# Side-chain swaps in a nanobody against a UspA domain protein

The target, a UspA domain-containing protein from Rhodobacterales: MFKHIMIPVDLRLPDPVPKALKLAIKFARTDGARLTLVNVYGEQASDAPGGKAAEEMVAVLAREIGAGLGNPVDGIAIYSVDIAAEVDSILAKTAEEIEADLVVVGSHAPRLLDYIFSSHGGYLVRHSKASVFVVR

The starting nanobody: QVQLQESGGGLVQAGGSLRLSCAASGSISNIISMGWYRQAPGKLRELVAAIFSSGPILYADSVKGRFTISRDNAKNTVYLQMNSLKAEDTAVYYCNAVQFPDRDLPSYWGQGTQVTVSS

This is the structural model for those sequences.
Amino acid sequence: MFKHIMIPVDLRLPDPVPKALKLAIKFARTDGARLTLVNVYGEQASDAPGGKAAEEMVAVLAREIGAGLGNPVDGIAIYSVDIAAEVDSILAKTAEEIEADLVVVGSHAPRLLDYIFSSHGGYLVRHSKASVFVVR
Amino acid sequence: QVQLQESGGGLVQAGGSLRLSCAASGSISNIISMGWYRQAPGKLRELVAAIFSSGPILYADSVKGRFTISRDNAKNTVYLQMNSLKAEDTAVYYCNAVQFPDRDLPSYWGQGTQVTVSS
């Protein structure tokens, strides 16, 4: 059914494997889909991974998941000067660029939920062919 | 099922050192990462350090250069060497393991060990 699943991941979440990631892996396994992990990072938090560390962490996580899954799994880290303002549009643009047909979003991204369901800012809804699965 | 047992916490003066241990037991095949998280009162749990079965190691920026994670595969145990401890390192430290079984990625947590750094 799905061929390419995108999931935003937050490298500082209190749980290393949040429910959204578990469901994205389950969908990828069921459909034999490609999975892409996307981390959006900035410079605001002193205990957040920097750009090189964010790239390494998401890449390692993708390799470990891919080895266990048997499907292609990629990791992407994207810099944002203002994550709160830009994350929703960055994720929408990225989903289009990689041709994802499913985006799995956790409750830890409330701004993305507002963006997805807002007709005023609905770039993802208007320009993406992707289904969106929201995990609470 | 994976059981995790932390040890090595305690009270230490600022600038001091502690070594935490986490032993994994039970159905321990296919663990892809083990690591340490910490939670101070009123704050969210945060990553401290993680080691992947393939070898890569990650540290939180706040502990880089002061903390070292290591693994003894024969004992299924990870260690966290904590040097140059600061008051802000005071927290309950939790061991975590992530396993890649025939389903999703189950995650297991220890009960936690208190680290208190007095100034």

The target site comprised helical residues within L21–R29 and A53–L69, plus the loop stretches L13–V17 and D47–P49. Numbering runs sequentially along each chain, without an antibody scheme. All structures and binding effects here, however plausible, were predicted rather than measured. Each variant was built on and compared with the best so far, called the working design.

## I32H and P56M

These swaps changed binder I32 in CDR1 and P56 in CDR2. Neither had reliable contacts, because the starting nanobody could not be placed confidently on the target. The variant was predicted to bind about the same. Its placement was also uncertain, and neither swap was kept.

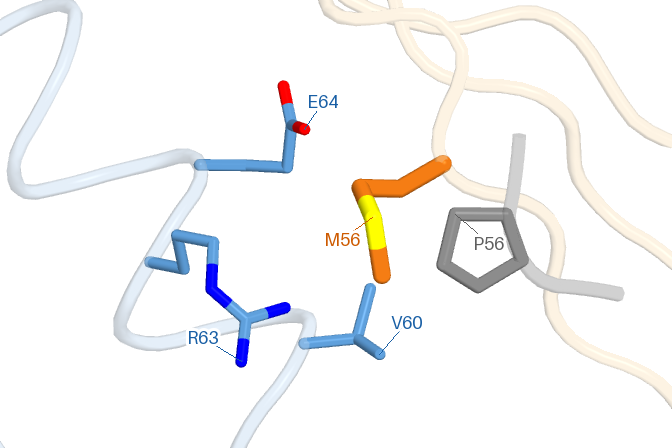
P56M is shown near target V60, R63 and E64, with the old side chain gray, the new one orange and target residues blue. Here and below, any dashes link polar atoms that lie close in one sampled model; the text follows the consensus of the predictions, so the two can differ.

## L58F

Binder L58, in CDR2, likewise had no dependable partners. The sequence containing L58F was predicted to bind more tightly and became the working design. The nanobody now had a defined position, with F58 against target E56, M57 and V60. A broad, nonpolar ring probably covered this helix surface better than leucine could.

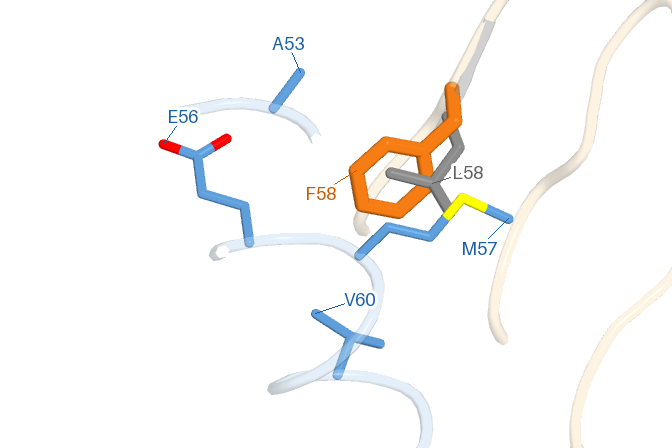
L58F is shown with target A53, E56, M57 and V60.

## P101L and R103D

In the binder's CDR3, P101 and R103 each only grazed target R29. Predicted affinity following these swaps turned out far higher, and both were carried forward.

L101 made no consistent contact, but D103 lay against target K26 and R29, forming a salt bridge with K26. Binder D104 gained a salt bridge to target K22, and L105 a backbone hydrogen bond to the same lysine. Replacing positive charge with negative plausibly suited this basic helix, although removing proline may also have helped the loop settle.

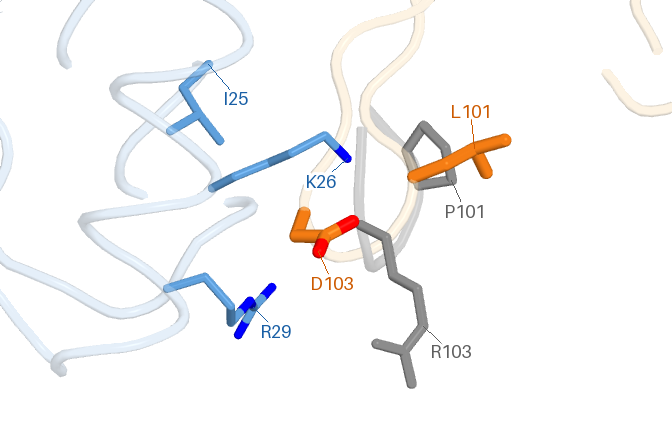
R103D and P101L are shown with target I25, K26 and R29.

## F58Y and D104Y

Tyrosine replaced both binder F58, which rested on target E56, M57 and V60, and D104, the partner of target K22. This variant was predicted to bind far worse and was dropped. It could no longer be placed reliably. Losing the salt bridge or pushing a hydroxyl into a nonpolar contact could each have been responsible.

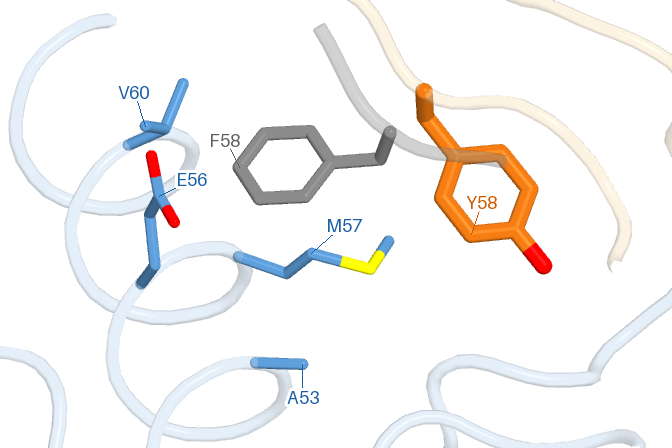
F58Y is shown with target A53, E56, M57 and V60.

## F58L and D103R

These swaps restored two starting residues, removing the binder's ring from target E56, M57 and V60 and its acid from target K26. The resulting sequence bound more loosely in the prediction and was set aside.

L58 reached target E56 and M57 but missed V60. R103 made a backbone hydrogen bond to target R29, yet brought positive charges together. Contacts shifted elsewhere too, with binder L44 meeting target P14 and binder F52 leaving target L61. Reduced packing and charge repulsion were both plausible costs.

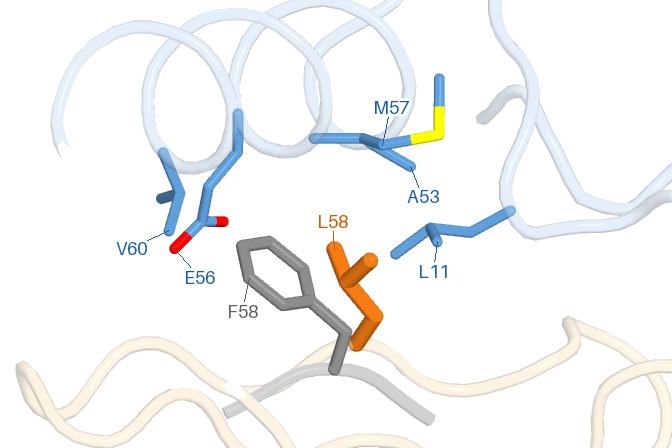
F58L is shown with target L11, A53, E56, M57 and V60.

## S53T and L105R

Binder S53, in CDR2, hydrogen-bonded to target E64, while L105 nestled among target V17, I25 and I65. Predicted affinity after both swaps was far lower, so neither was kept. The model gave no trustworthy arrangement for the complex. Arginine's charge would be poorly accommodated in that hydrophobic patch, though threonine's extra methyl may also have interfered.

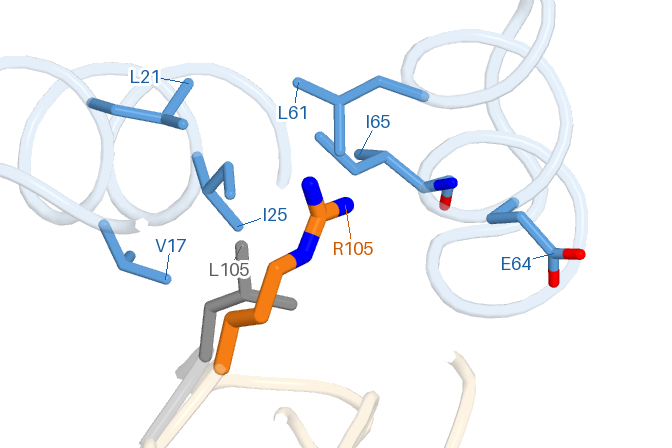
L105R, overlaid on the working design's position, is shown with target V17, L21, I25, L61, E64 and I65.

## S53H and D104E

This pair altered the binder's hydrogen bond from S53 to target E64 and its salt bridge from D104 to target K22. The variant was expected to bind far worse and was discarded.

H53 only brushed target E64. The longer E104 paired with target K26 instead of K22, while binder D103 gained a bridge to target R29. Framework residues A60 and S62 lost hold of target D47. Keeping the negative charge had not preserved the geometry, though either swap could have caused the decline.

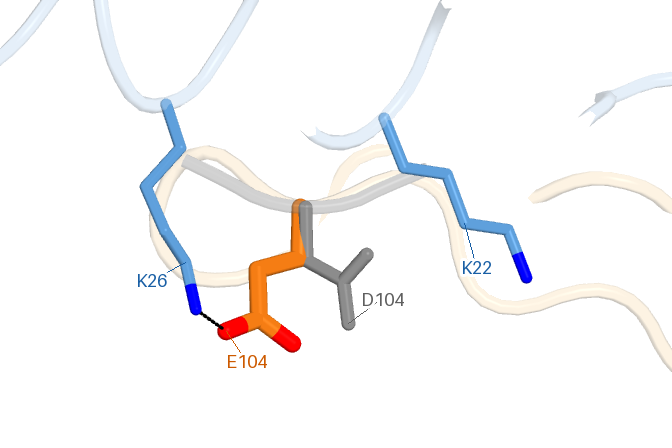
D104E is shown with target K22 and K26.

## I32V and N96H

Binder I32 leaned on target E64, and N96, at the base of CDR3, lightly touched target P16. The sequence carrying both swaps was modelled as binding far more loosely and was not kept.

V32 still met target E64, H96 sat more fully against target P16, and binder S54 gained a hydrogen bond to target R63. These local contacts did not explain the result. Binder A60 and S62 again lost target D47, perhaps because the nanobody had shifted.

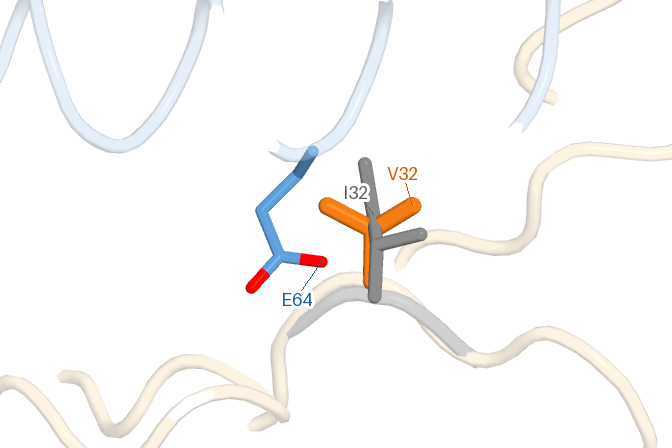
I32V is shown with target E64.

## F58M and S107N

Binder F58 covered target E56, M57 and V60, whereas S107, in CDR3, skimmed target D15 and V17. Computed affinity following these swaps came out lower, leaving the working design unchanged.

N107 hydrogen-bonded to target D15 and pressed against V17, but M58 retained only target M57, and the framework contacts with target D47 disappeared. Flexible methionine may have been a poor substitute for a flat ring.

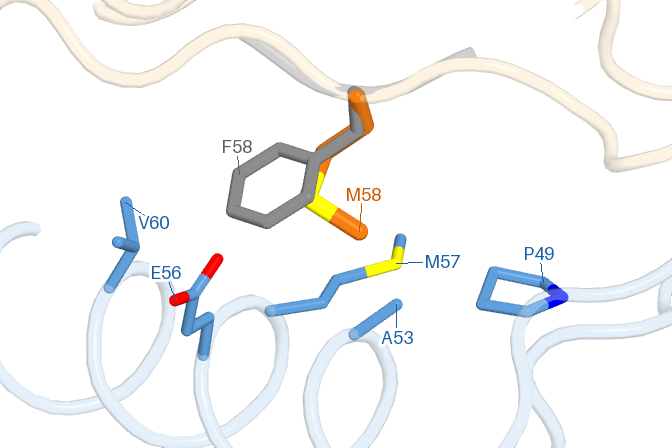
F58M is shown with target P49, A53, E56, M57 and V60.

## D103G

This swap removed the binder side chain that lay against target K26 and R29 and paired with K26. The variant was predicted to bind worse and was dropped.

G103 made only glancing contact with target I25, K26 and R29. Binder D104 and L105 lost their bonds to target K22, and binder F100 left target I25. As a lone swap, this showed that aspartate mattered here, probably both for its charge and for steadying the loop.

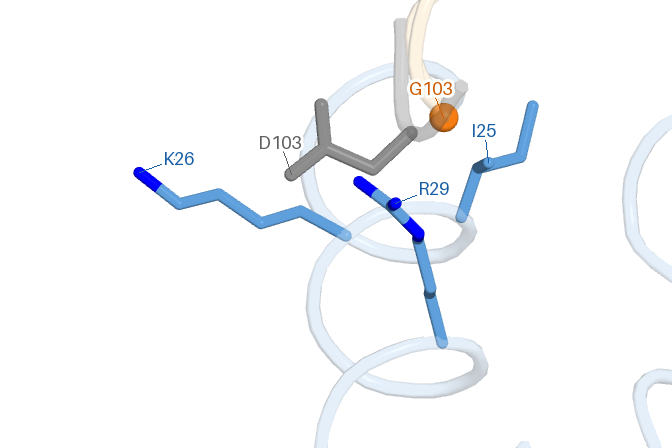
D103G is shown with target I25, K26 and R29.

## P56V and D103K

Binder P56 sat on target V60, and D103 was paired with target K26. The sequence with these swaps had looser predicted binding and was not adopted.

V56 kept the contact with target V60, while K103 touched target R29 without a salt bridge. Binder S54 lost its hydrogen bonds to target E64, and new contacts appeared at target L11 and R12. As with arginine, positive charge at binder position 103 probably suited the basic helix poorly, although P56V may have contributed.

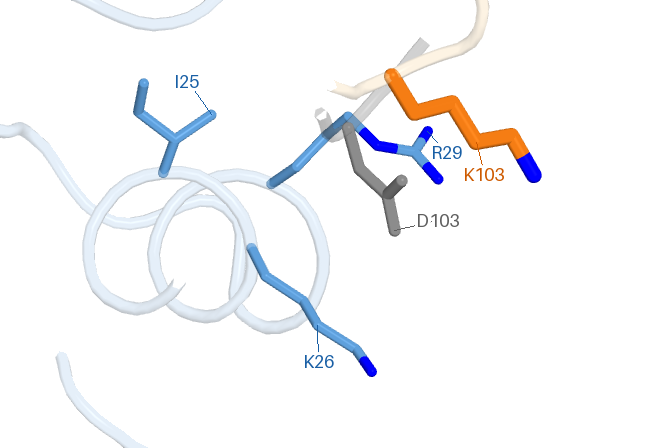
D103K is shown with target I25, K26 and R29.

## I57T and D102F

Binder I57, in CDR2, had no lasting target contact. D102, in CDR3, held target R29 through a salt bridge and a backbone hydrogen bond. Predicted affinity following the swaps turned out higher, and both entered the working design.

T57 also made no consistent contact. F102 kept the backbone bond and traded the salt bridge for packing against target R29. Aromatic rings can lie favorably along arginine, which might explain the gain, but an indirect effect of T57 remained possible.

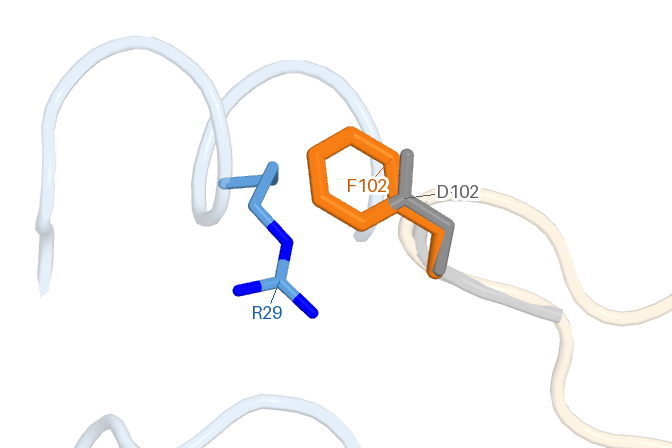
D102F is shown with target R29.

## D103G alongside F102

With F102 now beside it, binder D103 still contacted target R29 and bridged to K26. The glycine variant was predicted to bind worse and was not retained. G103 scarcely reached the helix, and binder D104 and L105 again lost their bonds to target K22. The neighboring ring apparently could not replace the aspartate's support.

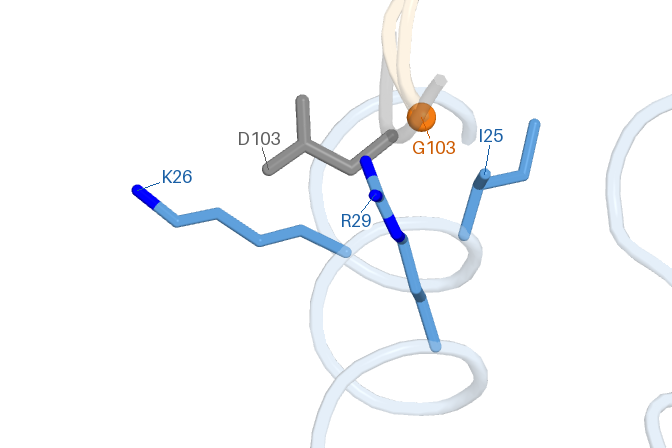
D103G is shown with target I25, K26 and R29.

## F100L and D103G

Binder F100, in CDR3, rested on target G68 and L69, while D103 engaged target K26 and R29. The sequence containing both swaps bound far more loosely in the model and was discarded.

L100 met target I65 and G68 but missed L69, and G103 made only faint contacts. The bonds to target K22 vanished, as did binder F102's backbone bond to target R29. The decline exceeded that for D103G alone, suggesting that the ring at position 100 helped anchor the loop.

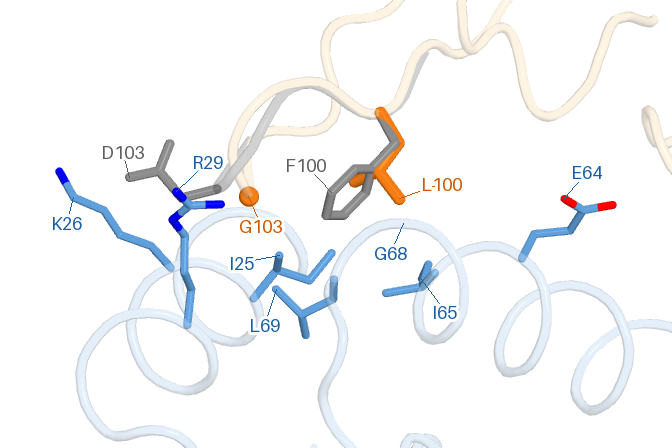
F100L and D103G are shown with target I25, K26, R29, E64, I65, G68 and L69.

## F102D and D103G

Binder F102 lay along target R29, beside D103 and its bridge to target K26. Expected affinity following these swaps was lower, and neither was kept.

D102 retained the backbone bond to target R29 but did not regain its earlier salt bridge. G103 grazed target I25 and R29, and the bonds to target K22 were lost again. An acid at binder position 102 apparently could not stand in for one at 103.

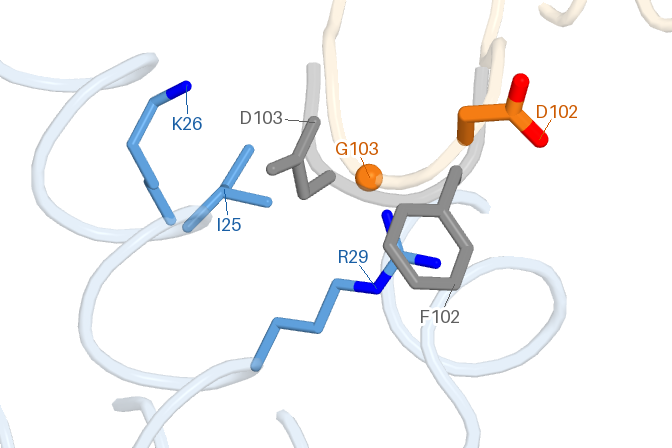
D103G and F102D are shown with target I25, K26 and R29.

## What the target wants from a binder

The best design carried I57T, L58F, P101L, D102F and R103D, and was predicted to bind far better than the start, with a confidently modelled interface.

Its sequence: QVQLQESGGGLVQAGGSLRLSCAASGSISNIISMGWYRQAPGKLRELVAAIFSSGPTFYADSVKGRFTISRDNAKNTVYLQMNSLKAEDTAVYYCNAVQFLFDDLPSYWGQGTQVTVSS

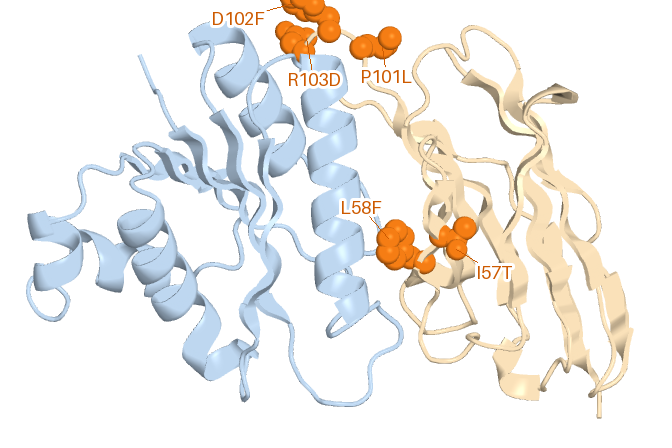
The whole final complex is shown with the target pale blue, the binder pale orange and side chains that differ from the start as orange spheres.

The predictions favor a CDR3 that meets the target's basic helix with short acids: D103 at target K26 and D104 at target K22. Around them, they favor nonpolar side chains, with F100 on target G68 and L69, and L105 among target V17, L21, I25 and I65. F102 along target R29 also fits, though it was introduced together with T57.

In CDR2, they favor phenylalanine at 58 over target E56, M57 and V60, and small hydrogen-bonding residues at 53 and 54 facing target E64. The framework contributes too: binder Y37, R45 and W109 meet the target's P14–P16 loop, and binder A60, D61 and S62 hold target D47.

The predictions disfavor glycine or positive charge at binder position 103, charge at 105, longer side chains at 53 or 104, replacing F58 or F100, and changes that loosen the hold on target D47. The evidence is firmest for F58 and D103, which were tested by single swaps; the other preferences are inferred from paired swaps and modelled contacts.